Client: Which surface of the target does this minibinder cover? The target is the glycine cleavage system H protein of Penicillium malachiteum.

Target sequence: MASVARAFRPIASRALAQQPVAPIYRATPAFRFPRGTRSFSQSPLAQLKKYTESHEWIELAEGGKTAKIGITDYAAKSLGDVVFVELPEEGLEISAGEPVGAVESVKSASDVLSPVAGTVIRGNAVLEDNAKTINSSPEAEGWIAEIEVSDAAEIDALLDEAAYLETIDGEH

Starting binder: QSRRQRMRKLMRMFIRLVREVRAAYGDRFTLEVVEAYIRRYYRNSSEPLIPLSDEELTEIAEEVYEMFQ

Co-folded model of the target and the binder:
């Protein structure tokens, strides 16, 4: 076994008759893939985020019926200090690409466009008094709208994280 | 639309106005300037507005000015 520092005597070899094969041993940990580079993005409880080219994220909740929408860390950094968030009204019916909110900063503004069709359940009321949550936690606590999704399959067509990162990396 | 929603939309318009004023005035950006622009905007609006007293307009101007500090 081209192993780590612990077991460099893989073969024992001529003592094969005395070295039982069965006890490999603490192999359970070795069942992990050596290149499990995806573990950061694929936890058992995480819902995958999807992204748009206009810098929104959407995350489908367990159950597949509701989702939260916000702006990406890249968008929040580009805006600078956020001072106000316009939240959607409950019950608003939206199509993909329609505004569900807006973010105002000291230097600029951005509409928040819904990635998919749905009906607004609520806006994140925390942002009414704490707009800077967009700056500190844009992709978690800084969610802007929660919607009931009309067709969850629309989310599958959106960018995954790797594809989104390529879109913003190409701006250099 | 509820009164609260109308008020928040008006606040957004004041914030957008004051951001432009800040960019134009630089070091001369003061509460007095902000209040003058907010009161002018409110007075000159052609849309149905929420009735606001002079005291409420002053408080709004102070709040918006502080957002940009």
């Amino acid at each position: 076994m081209a192993s780590v520092a612990r077991a460099f005597r893989p073969i024992a070899s001529r003592a094969l008759a005395q070295q039982p094969v069965a006890p490999i041993y603490r192999a359970t940990p070795a069942f992990r893939f050596p290149r499990g580079t995806r573990s950061f993005s694929q936890s058992p409880l995480a819902q995958l985020k999807k992204y748009t080219e206009s810098h929104e994220w959407i995350e489908l909740a367990e159950g597949g019926k509701t989702a939260k929408i916000g702006i990406t860390d890249y968008a929040a950094k580009s805006l600078g200090d956020v001072v106000f968030v316009e939240l959607p009204e409950e019950g608003l019916e939206i199509s993909a690409g329609e505004p569900v909110g807006a973010v105002e900063s000291v230097k600029s503004a951005s509409d928040v466009l819904s990635p998919v069709a749905g009906t607004v359940i609520r806006g994140n009321a925390v942002l009414e008094d704490n707009a800077k949550t967009i700056n500190s936690s844009p992709e978690a606590e800084g969610w802007i709208a929660e919607i009931e999704v009309s067709d969850a399959a629309e989310i599958d067509a959106l960018l995954d994280e790797a594809a989104y990162l390529e879109t913003i990396d190409g701006e250099h | 639309q509820s009164r609260r929603q109308r008020m928040r939309k008006l606040m957004r318009m004041f914030i957008r106005l004051v951001r432009e004023v800040r960019a134009a005035y630089g070091d001369r950006f003061t509460l007095e300037v902000v209040e003058a622009y907010i009161r002018r905007y409110y007075r000159n609006s052609s849309e149905p507005l929420i009735p606001l007293s002079d005291e409420e307009l002053t408080e709004i101007a102070e709040e918006v000015y502080e957002m940009f500090q």

Consultant: It covers strands and loops around target F84, E86, E104 and V106, plus E128 on a helix, mainly using its own first helix. All structures here are computed, so every effect on binding is a prediction, not a measurement. Each trial makes replacements in the parent, the best binder so far.

Client: Is the Q5Y/R8M/E55Q variant expected to bind the target worse?

Consultant: No, better, and it becomes the parent. In the first helix, Y5 keeps glutamine's contact with target E89. M8 gives up arginine's hydrogen bond to the target's V85 backbone but reaches L87 alongside F84, a plausible home for a nonpolar chain. Position 55, in the third helix, makes no lasting contact. No single replacement can take the credit.

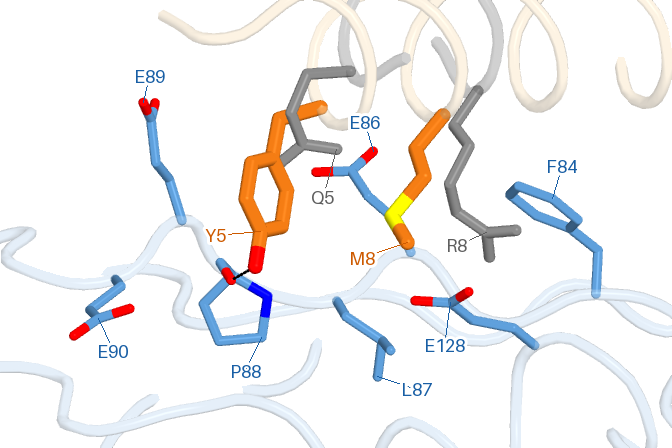
R8M and Q5Y near target F84, L87 and E89, with old side chains gray, new ones orange and target residues blue. Only one of the repeated predictions is pictured each time, with dashes for its possible hydrogen bonds; only those that persist from model to model count as bonds in the text.

Client: Does the R12G variant still hold on as well in the model?

Consultant: Yes, and even better, so it is carried forward. Arginine formed salt bridges with target E86, E104 and D111, whereas glycine only grazes the surface. Binder R16, a helical turn away, now pairs with E86, so perhaps the arginines were competing for one acidic patch.

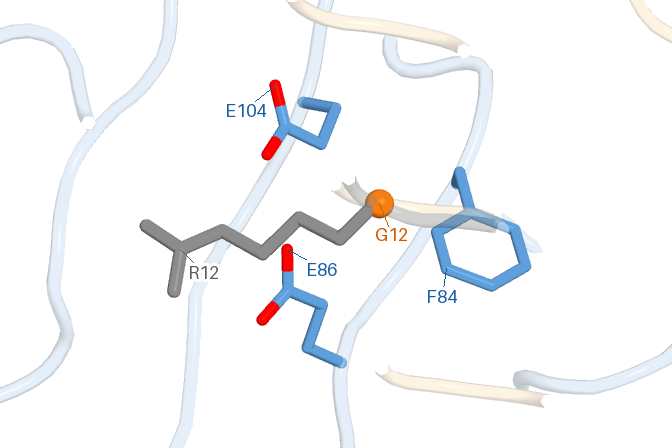
R12G near target F84, E86 and E104, with the old binder laid onto the new pose.

Client: If M8R/Y41F were made, would predicted binding suffer?

Consultant: Yes, it would. Arginine regains the target's V85 backbone but loses E86 and L87, and the binder shifts. Methionine may suit this spot better, though the replacement at 41, off the interface in the second helix, could contribute.

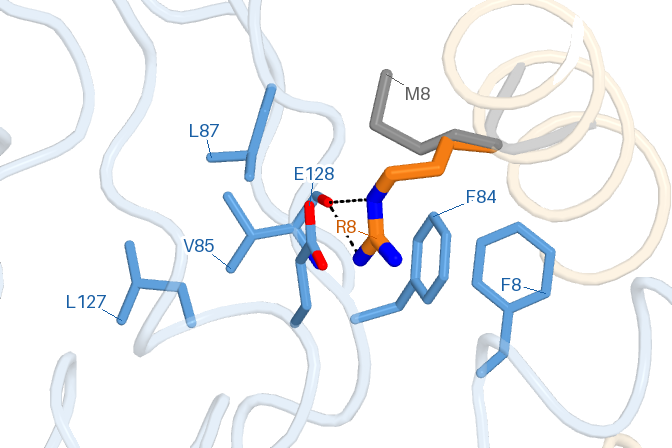
M8R near target F84, V85, L87 and E128, with the old binder laid onto the new pose.

Client: Is S2Y/M8N/Y37V predicted to bind worse?

Consultant: Yes, worse. Binder position 2 loses its backbone hydrogen bond to target E89, and the binder moves. N8 hydrogen-bonds to the target backbone at V85 and L87, but no longer nestles against L87. Position 37 has no regular contact. Lost nonpolar packing is one possible cause.

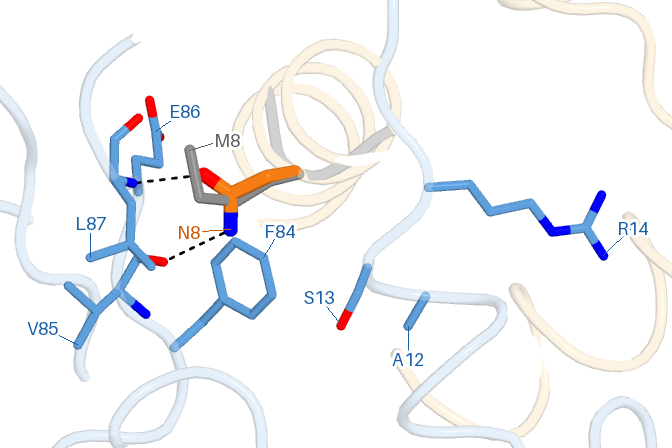
M8N near target F84, V85, E86 and L87, with the old binder laid onto the new pose.

Client: Is R16W expected to hold on as well as the parent?

Consultant: No, far less well. Arginine bridges target E86, E104 and D111. Tryptophan instead lies against the target's F8 and R9, and the binder is repositioned. A neutral ring presumably cannot satisfy the acidic cluster.

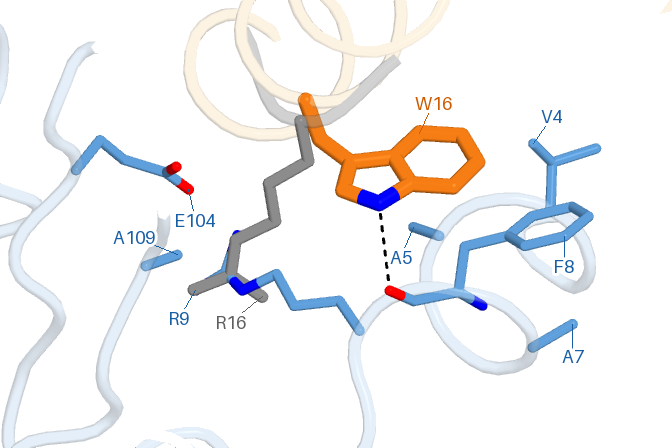
R16W with target F8, R9, E104 and A109.

Client: Would R19A/V21R hurt binding in the model?

Consultant: Yes, badly, and no reliable placement emerges. Binder R19 paired with target E104 and hydrogen-bonded to the backbone at S105, V106 and S108, which alanine's side chain cannot do. V21 made no lasting contact, but arginine there might disturb the binder itself.

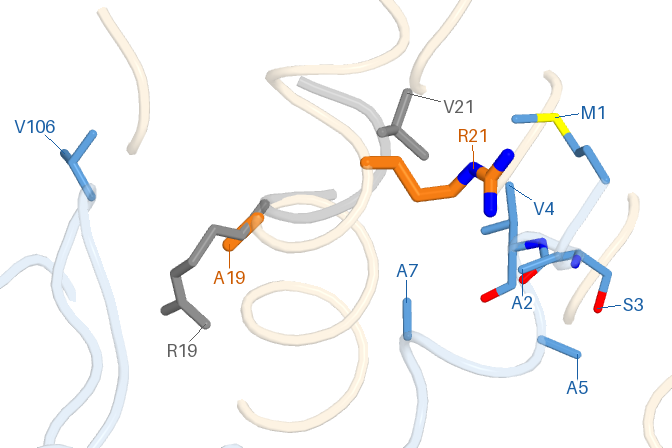
R19A and V21R near target V106 and residues M1 to A5, with the variant laid onto the earlier pose.

Client: Is I15L going to bind worse, by prediction?

Consultant: Yes, worse. Leucine touches target F84 and E104 just as isoleucine does, yet the binder shifts. The contacts don't explain the loss, though the different branching may matter.

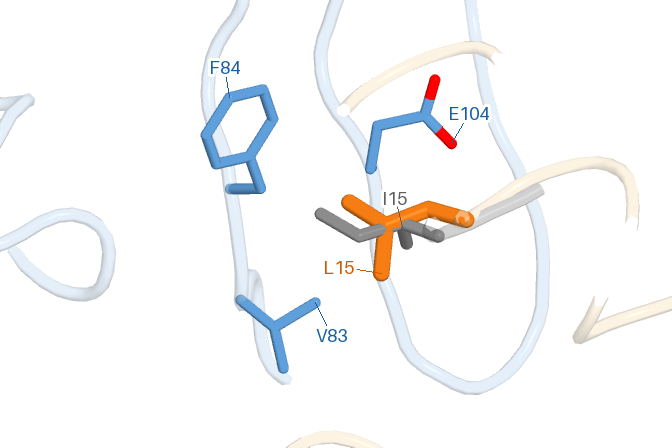
I15L near target V83, F84 and E104.

Client: Does R4K/R19M keep the parent's predicted grip?

Consultant: Yes, and improves on it, making this the new parent. K4 preserves the salt bridge to target E128. M19 gives up arginine's polar bonds but still rests on target K107 and S108, while binder R16 gains target A109. A long neutral chain may sit more comfortably beside that lysine, although neither replacement is tested alone.

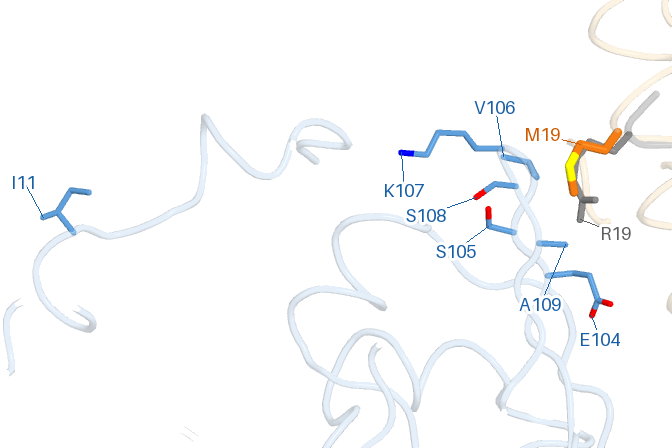
R19M near target E104, V106, K107 and S108.

Client: If Y5N/I15K were made, would modelled binding suffer?

Consultant: Yes, severely, with no dependable binding arrangement. The parent's Y5 lies against target E89, and its I15 against F84 and E104. Putting a charge beside F84 may be costly, but losing the tyrosine ring could also matter.

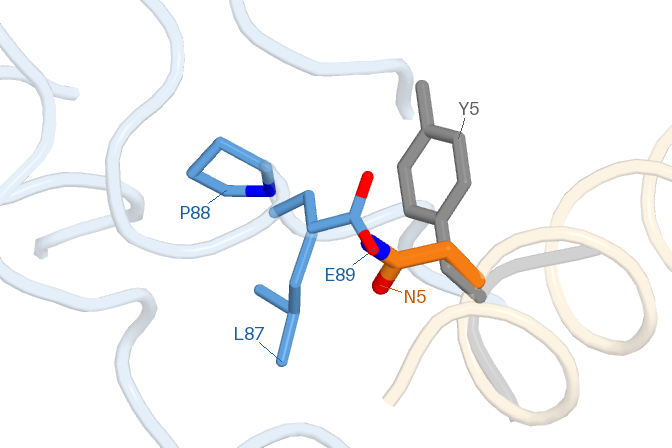
Y5N near target L87, P88 and E89, with the variant laid onto the earlier pose.

Client: Is R16Q expected to bind worse?

Consultant: Yes, far worse, and the model cannot place it with confidence. Glutamine is polar, but shorter and uncharged, so it cannot replace the salt bridges to target E86, E104 and D111. That suggests hydrogen bonding alone is not enough here.

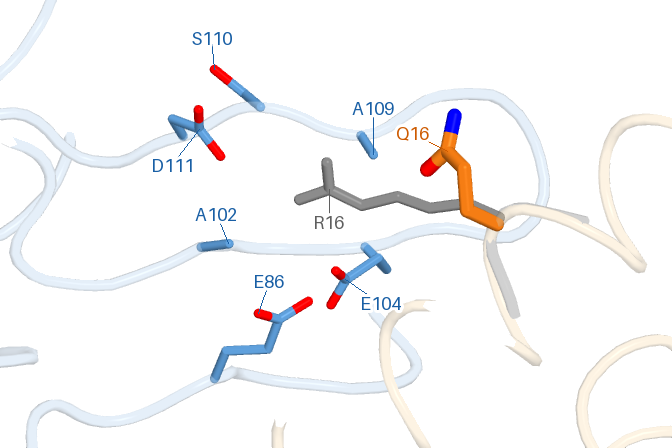
R16Q near target E86, E104 and D111, with the variant laid onto the earlier pose.

Client: Does M8H hold on as well in the predictions?

Consultant: No, much less well, and its position is uncertain. Methionine fits against target F84, E86 and L87. A rigid, polar ring probably cannot follow that surface as the flexible chain does.

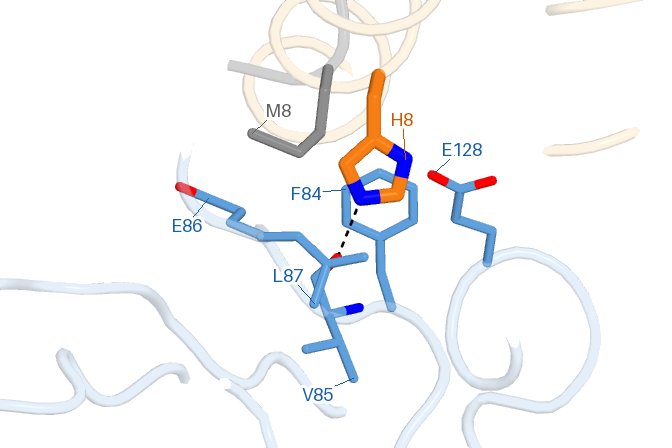
M8H near target F84, E86 and L87.

Client: Would predicted binding suffer with M11R/R22T?

Consultant: Yes, it would. R11 still touches target F84, as methionine did. T22 loses arginine's packing and backbone hydrogen bond at target V106. The shorter reach is a likely cause, though the new charge at 11 may share the blame.

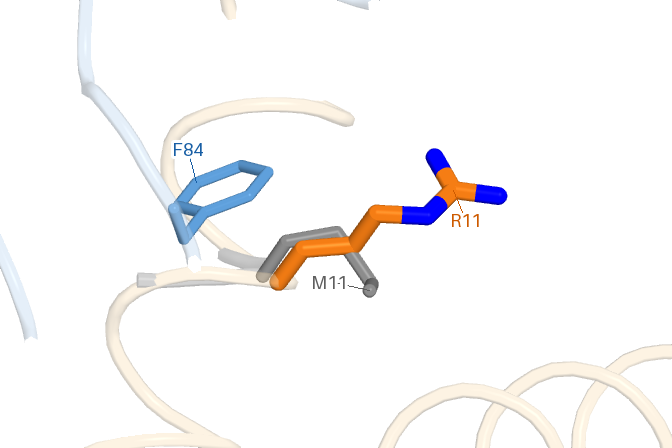
M11R beside target F84.

Client: Is K9Q modelled to bind worse?

Consultant: Yes, worse. Lysine's salt bridge with target E86 gives way to a glancing contact, the binder shifts, and its M8 also leaves E86. Positive charge seems useful here too.

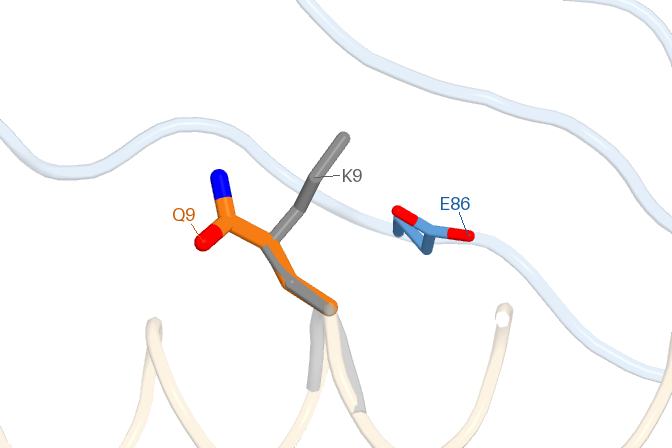
K9Q beside target E86, with the old binder laid onto the new pose.

Client: Is I15T/R16L/M19F expected to hold on as well?

Consultant: No, far less well, with no trustworthy placement. It shrinks the side chain on target F84, removes the charge facing the acidic cluster and brings a ring toward target K107 and S108. Given the earlier trials, losing R16 could be enough.

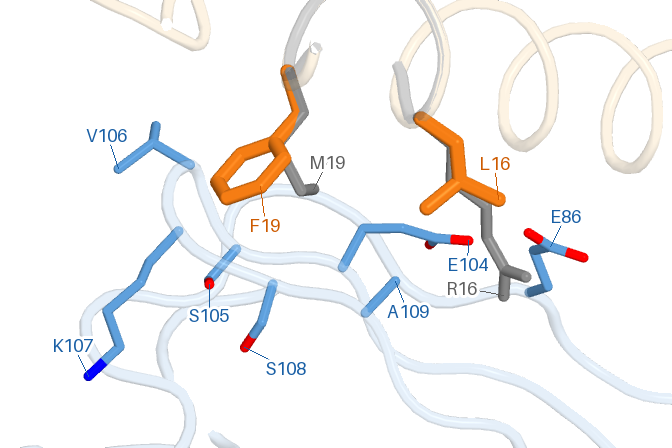
R16L and M19F near target E86, E104, K107 and S108, with the variant laid onto the earlier pose.

Client: If K4A/R16M were made, would binding suffer in the model?

Consultant: Yes, greatly, and no convincing complex appears. Alanine cannot pair with target E128, and methionine offers much of arginine's length without the charge for E86, E104 and D111. Both losses may count.

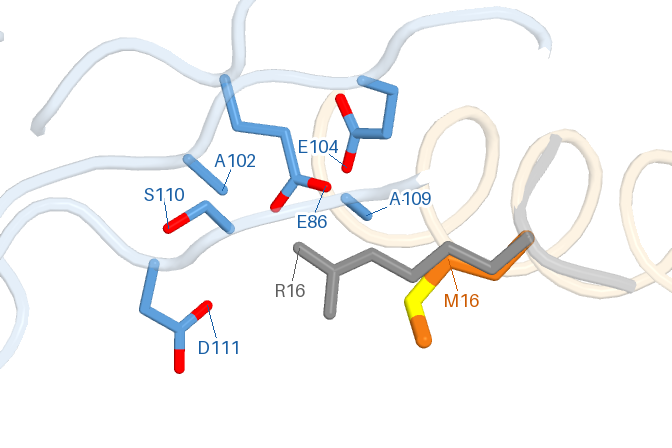
R16M near target E86, E104 and D111, with the variant laid onto the earlier pose.

Client: Is I15A predicted to bind worse?

Consultant: Yes, far worse. Alanine scarcely reaches target F84 and E104. Binder M67 and F68 pick up contacts with target F84 and V83, respectively, but apparently cannot make up for isoleucine's bulk.

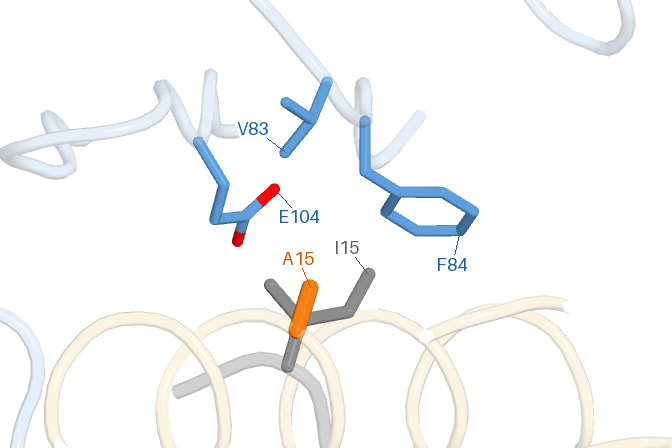
I15A near target V83, F84 and E104.

Client: Does Q1M/R16I/M19F hold on as well, as modelled?

Consultant: No, much less well, and its placement is unreliable. The replacements alter the binder's tip at target E89, its contact with K107 and S108, and its charge at the acidic cluster. That last loss again seems likeliest to matter, though it is not isolated.

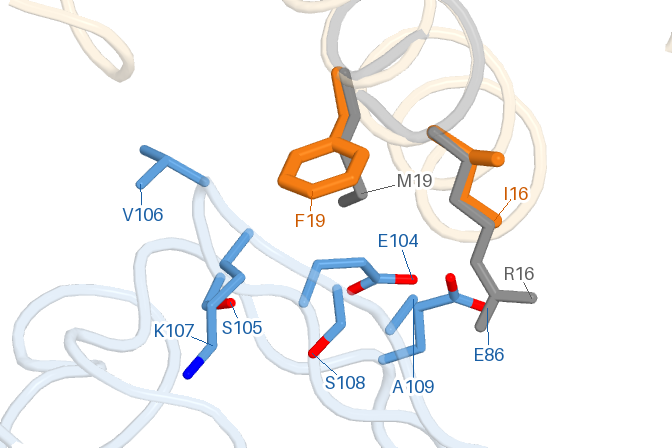
R16I and M19F near target E86, E104, K107 and S108, with the variant laid onto the earlier pose.

Client: Would I15W cost any predicted binding?

Consultant: Yes, a great deal, and the model settles on no clear arrangement. Tryptophan is probably too large for isoleucine's place against target F84 and E104. Together with leucine and alanine, it suggests that both size and shape matter.

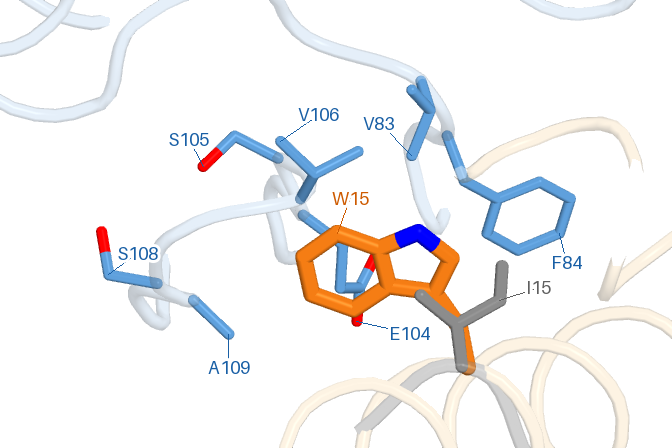
I15W near target V83, F84, E104 and V106.

Client: Which design comes out best overall?

Consultant: The one carrying R4K/Q5Y/R8M/R12G/R19M/E55Q. It is predicted to bind far better than the starting binder, with a confidently modelled interface.

Final binder: QSRKYRMMKLMGMFIRLVMEVRAAYGDRFTLEVVEAYIRRYYRNSSEPLIPLSDQELTEIAEEVYEMFQ

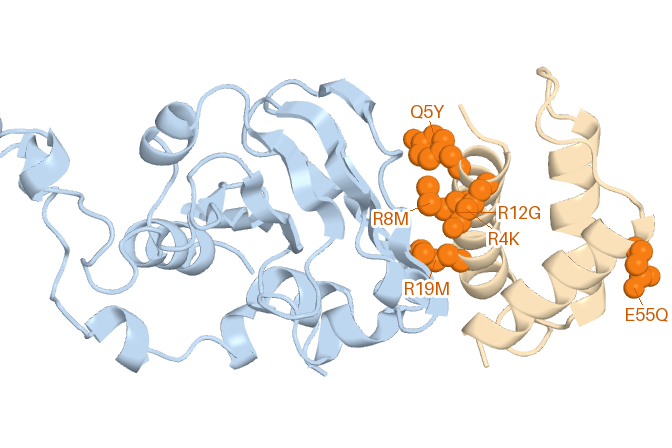
The whole final complex, with the target pale blue, the binder pale orange and side chains that differ from the start as orange spheres.

Client: What does this target want from a binder?

Consultant: The predictions favor nonpolar packing around target F84, flanked by well-placed positive charges. The clearest needs are binder R16, facing target E86, E104 and D111, and I15, fitted against F84. Flexible M8 beside target L87 and positive K9 at E86 are also favored, and glycine does better than arginine at binder position 12.

With less direct evidence, they favor keeping binder K4 at target E128, Y5 at E89, M11 at F84, M19 at K107 and S108, and R22 at V106. They argue against a neutral side chain at binder position 16, a smaller, bulkier or differently branched one at 15, and a polar one at 8.